# Tuning a minibinder against a TonB C-terminal domain

The surface this binder covers combines helices bearing charged, polar and oily side chains with a loop and the edge of a strand. It belongs to a TonB C-terminal domain-containing protein from Gammaproteobacteria.

Target sequence: MAALESGYIAALHAELEKYKQYPRGREASLQRPEGNVVVWLLIDRGGRVLDSGIEKKATNMLLNKAAQTSLRRIEQVRPFPDAVFEGRDKYRFIATLVYNIEN

The 91-residue minibinder meets it mainly with one strand and one helix.

Starting binder: MKAEDLKVKKKGKTYYLLVNYLGYNIEFSAEKIPGEDKWNIGMRVENKKKKYDFEDSSKVPGIESLQDIKERFLFYLEYGEDLVEHAEAKQ

Structure prediction before any mutation:
């Protein structure tokens, strides 16, 4: 169970990275923000994202806005393997979106 | 909507905008940071009946006029409206 749970969490982080986008445009160029946005996702056993939100904001609204936009696009992820997470029908996950300036 | 159409009010050192969207209040504030070439831009999205309260803020460079303040408020209004739409979809 612990190994399957850890593997699922790693897969979830990889899925979140696919949706993460550094902000673009004039405001991002002017502010060049960096920081972390801690998010939560409520996911059912079949992988449907029932709800999501920001758990802890970055100190810059651009990053928080970008995180919220990305969260809205995540509707389905990998279903839970086996009876992990105590066999619950749904589970609340915490993840950190790291925003760094990239080329 | 254009930024110049926004009804921004000044009270003391702070500029304010209040927008009602789907029954939620989206309130913006802007105040120059003493000694810095930046402003504090804040947003609060609230509906007391639905027990919703969300706040966010940033230090923002490049504000030299009321028009600049209005442009920033309009830009972040999209963020506030998206939060409201998400909250309403959960009803």

All structures and outcomes here come from a structural model, so they are plausible predictions that no measurement has verified. Each round alters the parent, meaning the best design so far.

## Round 1: Tyr79Asn

Tyr79, on the binder's helix, rests against target Met61, Asn64 and Lys65. If Tyr79Asn is the only difference from the parent, does predicted binding stay the same?

No, it is predicted to fall sharply. The variant has no reliable placement on the target, probably because a small amide cannot replace the ring's broad packing surface.

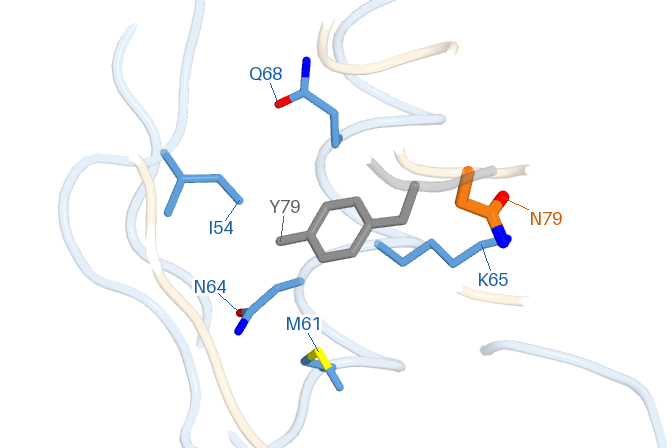
Tyr79Asn is laid onto the parent's pose, with the old side chain gray, the new one orange, and target residues including Met61, Asn64 and Lys65 blue. Only one of the repeated predictions is pictured each time, with dashes for its possible hydrogen bonds; the text counts only contacts that most of the models share.

## Round 2: Asp56Tyr

Asp56, on the binder's strand, touches target Lys57 and Met61 and hydrogen-bonds to Asn64. Would Asp56Tyr count as affinity maturation?

No, modelled affinity erodes badly. No clear binding arrangement emerges, suggesting that a bulky ring cannot reproduce aspartate's close polar fit.

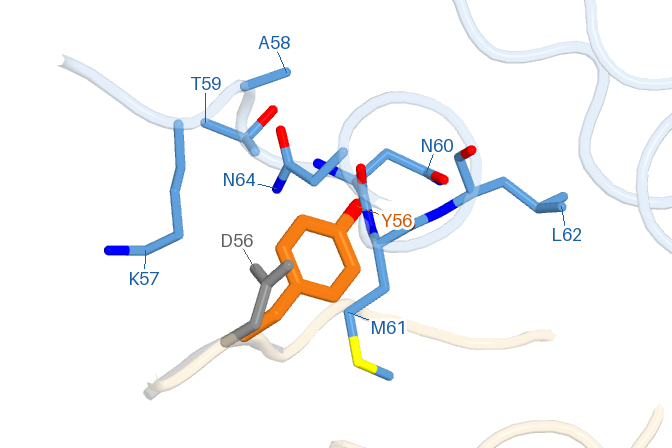
Asp56Tyr is overlaid on the parent's pose near target Lys57, Met61 and Asn64.

## Round 3: Tyr76Arg

The binder's helical Tyr76 hydrogen-bonds to target Gln31 and leans on target Met61. Could Tyr76Arg strengthen binding?

No, binding is expected to weaken greatly. The docking becomes uncertain; a flexible, charged side chain may cover the oily methionine less well than a ring.

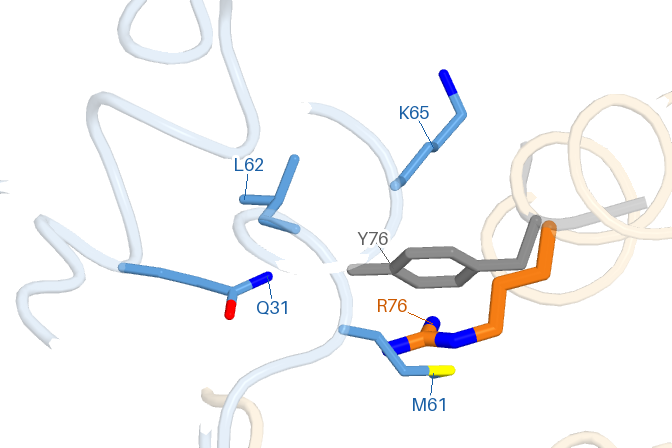
Tyr76Arg is set on the parent's pose beside target Gln31, Met61, Leu62 and Lys65.

## Round 4: Ser58Glu/His86Glu

On the binder's strand, Ser58 touches target Met61 and hydrogen-bonds to its backbone; on its helix, His86 meets target Arg72. Does Ser58Glu/His86Glu make a better or a worse binder?

A worse one, by prediction, with no dependable bound position. Glutamate may be too long for serine's backbone bond, but either substitution could be responsible.

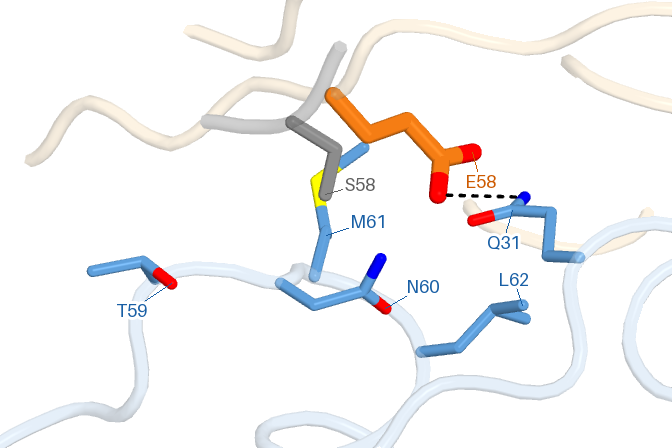
Ser58Glu appears with target Thr59, Asn60 and Met61.

## Round 5: Phe75Tyr

Phe75, on the binder's helix, lies against target Glu27 and Leu62. Is there any binding penalty from Phe75Tyr?

None is predicted, and no bonus either. Tyrosine keeps both contacts, and binder Tyr76 now reaches target Leu62. The hydroxyl apparently adds little to the ring, and the parent keeps phenylalanine.

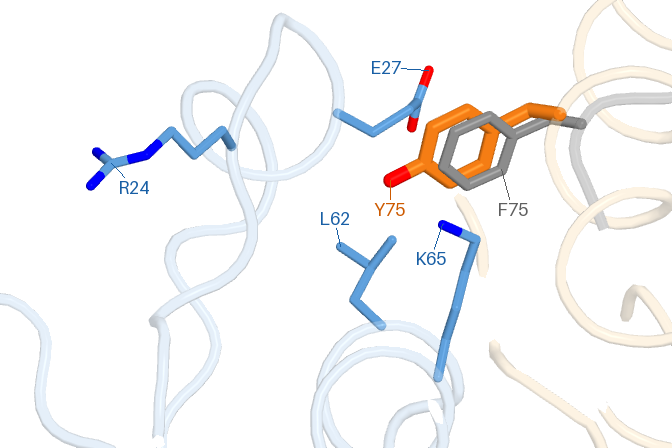
Phe75Tyr is shown near target Glu27, Leu62 and Lys65.

## Round 6: Glu55Asp

Glu55, on the binder's strand, makes a backbone hydrogen bond to target Lys57. With Glu55Asp as the sole difference, is binding unchanged?

No, computed binding drops steeply, and the complex is poorly defined. A backbone contact does not explain this, though aspartate's lower preference for strands might contribute.

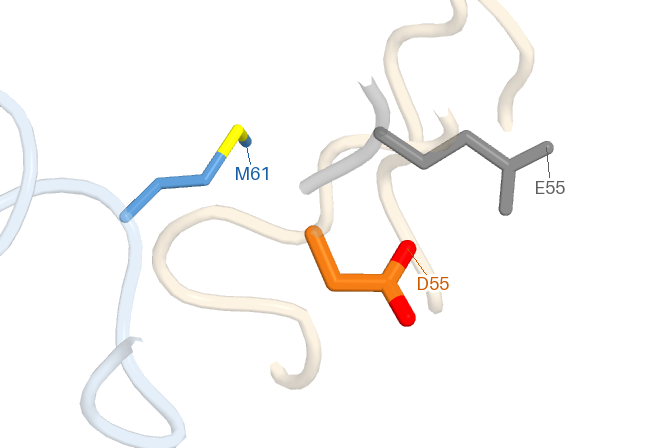
Glu55Asp is superimposed on the parent's pose, with target Met61 drawn.

## Round 7: His86Gln

Binder His86 sits against target Arg72. Would His86Gln mature affinity?

Yes, predicted affinity improves, and this variant becomes the parent. Gln86 still touches target Arg72 and adds hydrogen bonds to target Gln68 and to Ser52's side chain and backbone. Binder Tyr76 also gains packing with target Leu62 and Lys65, and binder Tyr79 with target Gln68. A flexible amide that both donates and accepts hydrogen bonds seems to suit this polar patch.

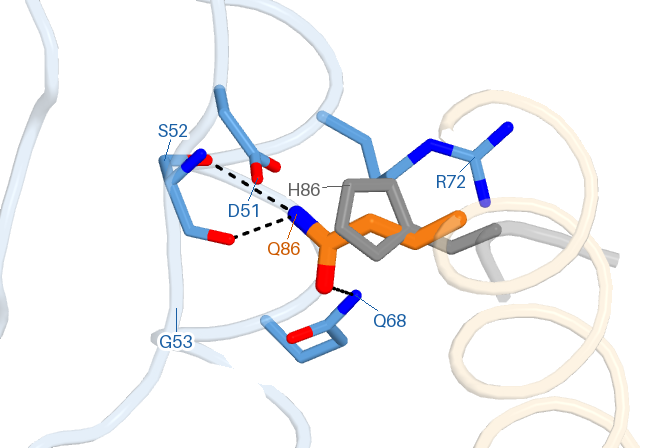
His86Gln appears among target Ser52, Gln68 and Arg72.

## Round 8: Tyr79Glu

Binder Tyr79 now contacts target Met61, Asn64, Lys65 and Gln68. Could Tyr79Glu tighten the binder's hold?

No, the modelled hold is far weaker, with no trustworthy docking. Any attraction to target Lys65 apparently fails to make up for the missing ring.

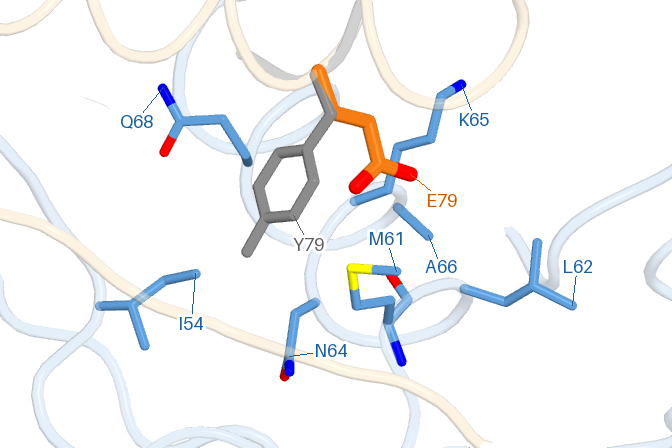
Tyr79Glu is placed on the parent's pose near target Met61, Asn64, Lys65 and Gln68.

## Round 9: Leu83Arg

Leu83, on the binder's helix, touches target Gln68. Is the binder better or worse with Leu83Arg?

Neither; it is predicted to be comparable, so leucine stays. Arg83 keeps the contact and hydrogen-bonds to Gln68. However, binder Phe75 and Tyr76 lose target Lys65, and binder Gln86 loses its bond to the backbone of target Ser52. These changes may cancel out.

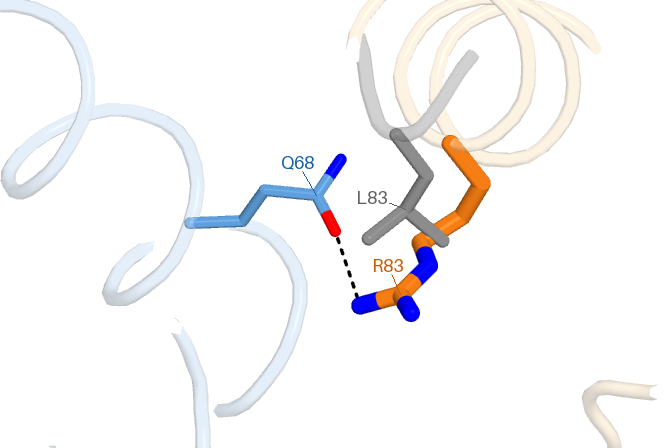
Leu83Arg is shown beside target Gln68.

## Round 10: Asp56Gln

Binder Asp56 still lies against target Lys57 and Met61, hydrogen-bonded to Asn64. Does Asp56Gln carry a binding penalty?

Yes, a large predicted one, and the binder's placement becomes unclear. Glutamine can form hydrogen bonds too, so aspartate's shortness, its negative charge near the lysine, or both probably matter.

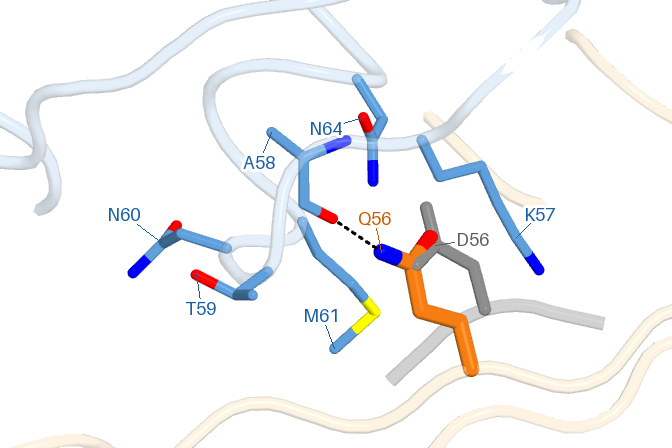
Asp56Gln appears with target Lys57, Met61 and Asn64.

## Round 11: Lys59Tyr

Lys59, on the binder's strand, only grazes target Gln31. If Lys59Tyr is the only change, does binding hold steady?

Yes, it is expected to, and the parent stands. Tyrosine makes the same glancing contact, probably too slight to matter.

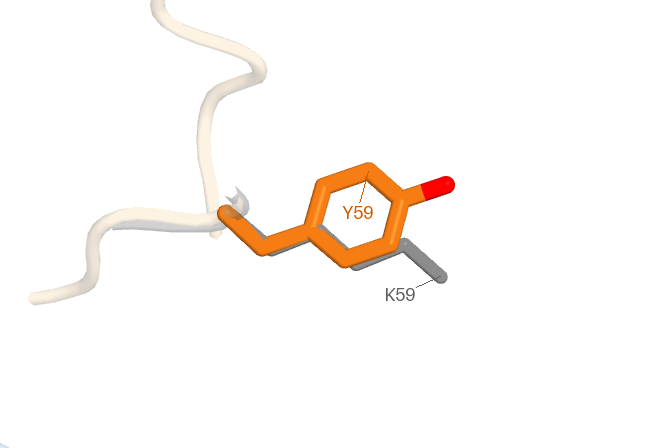
Lys59Tyr is shown with no target residue close enough to draw.

## Round 12: Asn25Asp

Asn25, on another binder strand, has no lasting target contact. Is Asn25Asp an affinity-maturing substitution?

No, computed affinity stays flat, and asparagine is retained. Aspartate also makes no steady contact, so its charge is presumably too distant to count.

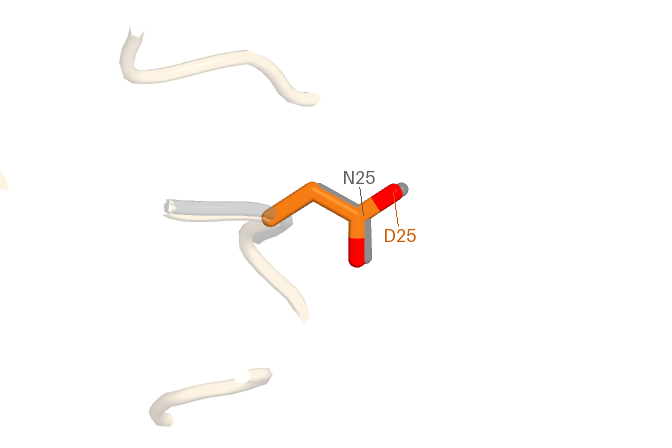
Asn25Asp appears without any target residue in drawing range.

## Round 13: Asp56Thr/Lys90Asn

Binder Asp56 hydrogen-bonds to target Asn64, while Lys90, near the end of the binder's helix, forms a salt bridge with target Asp51. Could Asp56Thr/Lys90Asn boost binding?

No, predicted binding is much reduced, and no convincing complex results. Earlier rounds cast suspicion on losing Asp56, but removing the salt bridge may also hurt.

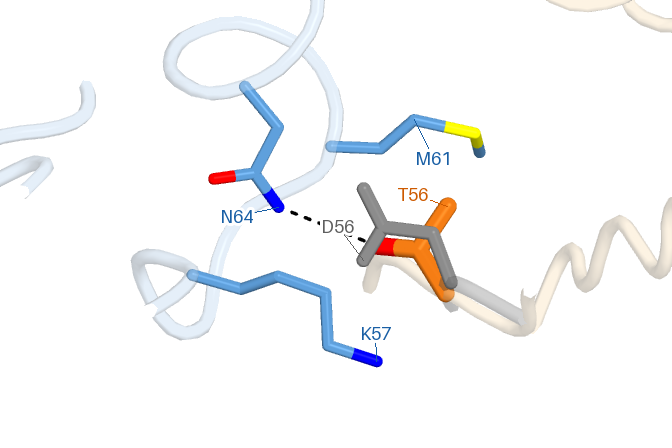
Asp56Thr is shown near target Lys57, Met61 and Asn64.

## Round 14: Phe75Tyr/Tyr79Asn

Binder Phe75 covers target Glu27, Leu62 and Lys65; binder Tyr79 covers target Met61, Asn64, Lys65 and Gln68. Does Phe75Tyr/Tyr79Asn yield a better or a worse binder?

A far worse one in the model, which cannot place it reliably. Tyr79Asn is the likely cause: tried singly in the starting design, it is damaging, whereas Phe75Tyr is neutral.

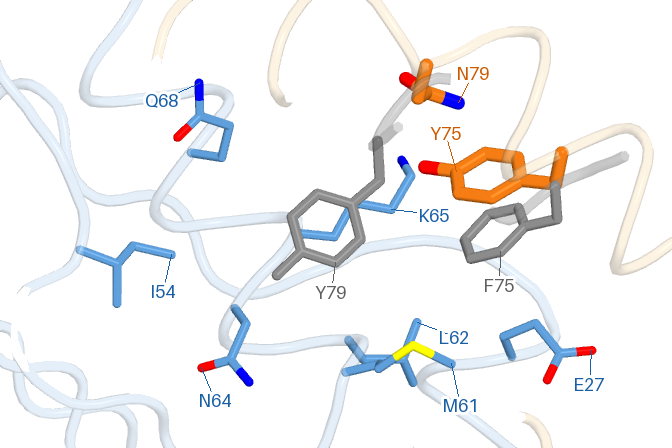
Phe75Tyr/Tyr79Asn is overlaid on the parent's pose near target Glu27, Met61, Leu62 and Lys65.

## Round 15: Val60Leu/Ala87Asn

Val60, on the binder's strand, just brushes target Glu27 and Gln31, and the binder's helical Ala87 has no steady target contact. Is there a binding cost to Val60Leu/Ala87Asn?

None; the prediction is a bonus, and both substitutions enter the parent. Leu60 settles against target Gln31, while Asn87 finds no lasting partner. Binder Ser58, Tyr76 and Gln86 lose packing with target Met61, Leu62 and Arg72, respectively. Leucine's longer reach may explain the gain, but neither substitution is tested alone.

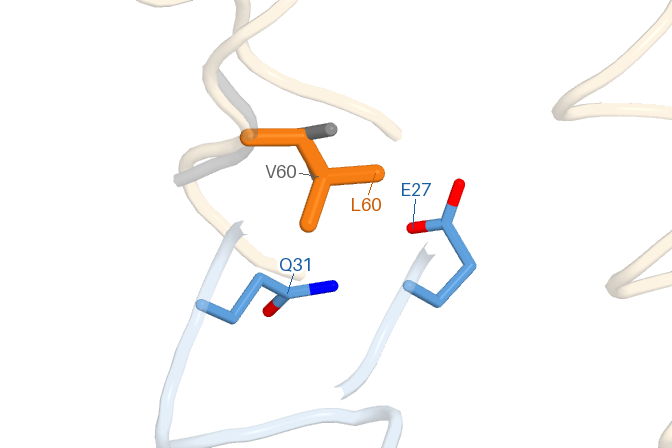
Val60Leu appears beside target Glu27 and Gln31.

## Round 16: Asp82Trp/Leu83Thr

On the binder's helix, Asp82 forms a salt bridge with target Arg72, and Leu83 touches target Gln68. If only Asp82Trp/Leu83Thr changes, does binding remain the same?

No, it is predicted to decline greatly. Trp82 spreads over target Gly53, Ile54, Gln68 and Arg72, but the salt bridge disappears and Thr83 makes no steady contact. Although binder Leu60 gains target Glu27, binder Glu55 and Tyr76 lose their hydrogen bonds, and binder Tyr79 loses target Gln68. The added bulk may shift the interface, though either substitution could contribute.

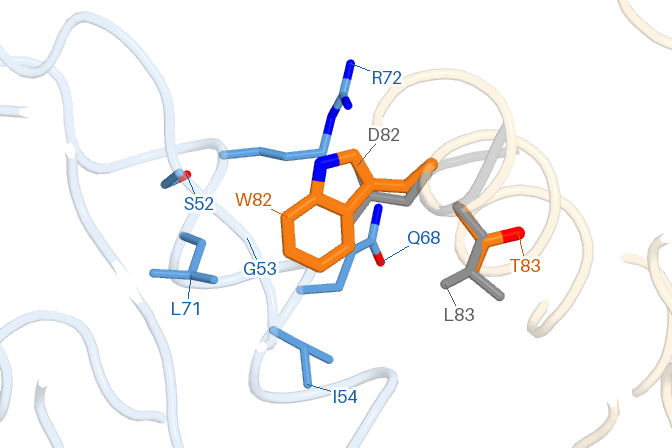
Asp82Trp/Leu83Thr is shown with the parent laid onto the new pose, near target Gly53, Ile54, Gln68 and Arg72.

## Round 17: Pro61Met

Pro61, in a binder loop, contacts target Leu30 and Gln31. Would Pro61Met qualify as affinity maturation?

Yes, modelled affinity rises, and the substitution is kept. Binder Met61 rests on target Leu30 and makes a backbone hydrogen bond to target Gln31, plausibly because it has the backbone NH that proline lacks. Binder Ser58 bonds to the backbone of target Thr59 and regains packing with target Met61, while binder Tyr76 moves its hydrogen bond from target Gln31 to Glu27.

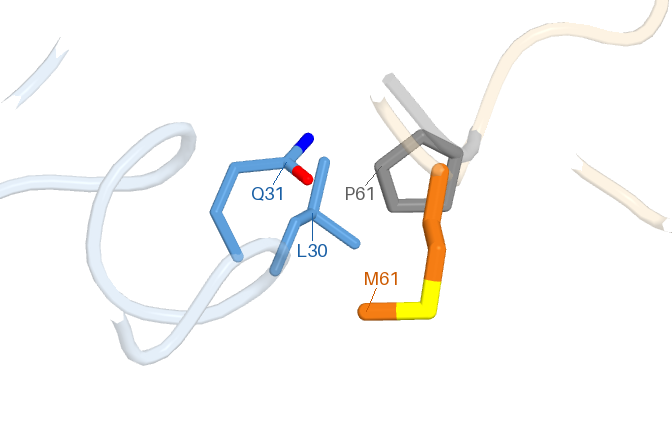
Pro61Met appears with target Leu30 and Gln31.

## The final design

The best design carries Val60Leu/Pro61Met/His86Gln/Ala87Asn and is predicted to bind far better than the start, with a confidently modelled interface.

Final binder: MKAEDLKVKKKGKTYYLLVNYLGYNIEFSAEKIPGEDKWNIGMRVENKKKKYDFEDSSKLMGIESLQDIKERFLFYLEYGEDLVEQNEAKQ

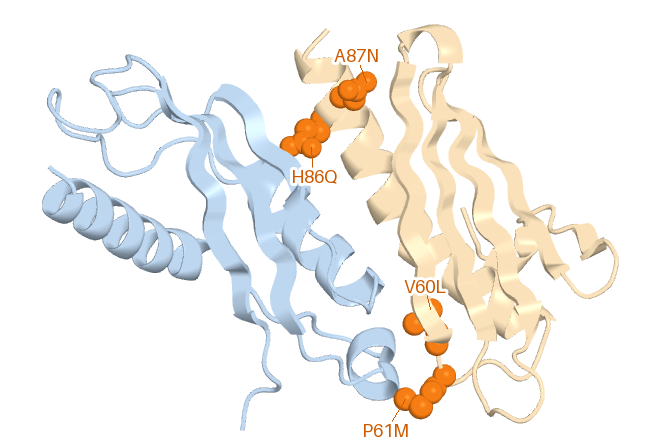
The whole complex shows the target in pale blue and the binder in pale orange, with the Val60Leu/Pro61Met/His86Gln/Ala87Asn side chains as orange spheres.

## What this target wants

The predictions favor aromatic rings at binder positions 75, 76 and 79, covering target Met61, Leu62 and Lys65. Along the binder's strand, they favor keeping Glu55, the short acidic Asp56 beside target Lys57 and Asn64, and probably the small Ser58 against the target's backbone.

Around this core, they favor an amide at binder position 86 for target Ser52 and Gln68. Near target Leu30 and Gln31, they prefer methionine with its free backbone NH at binder position 61, and possibly leucine at 60. Binder Arg72, Glu78 and Lys90 supply opposite charges for target Glu27, Lys65 and Asp51, respectively, while binder Asp82 and Glu85 pair with target Arg72.

The predictions disfavor trading binder Tyr76 or Tyr79 for the polar or charged residues tried, replacing Asp56, or shortening Glu55. Both paired substitutions that remove a salt bridge also fare badly, while those tried at the peripheral binder positions 25 and 59 bring no predicted gain.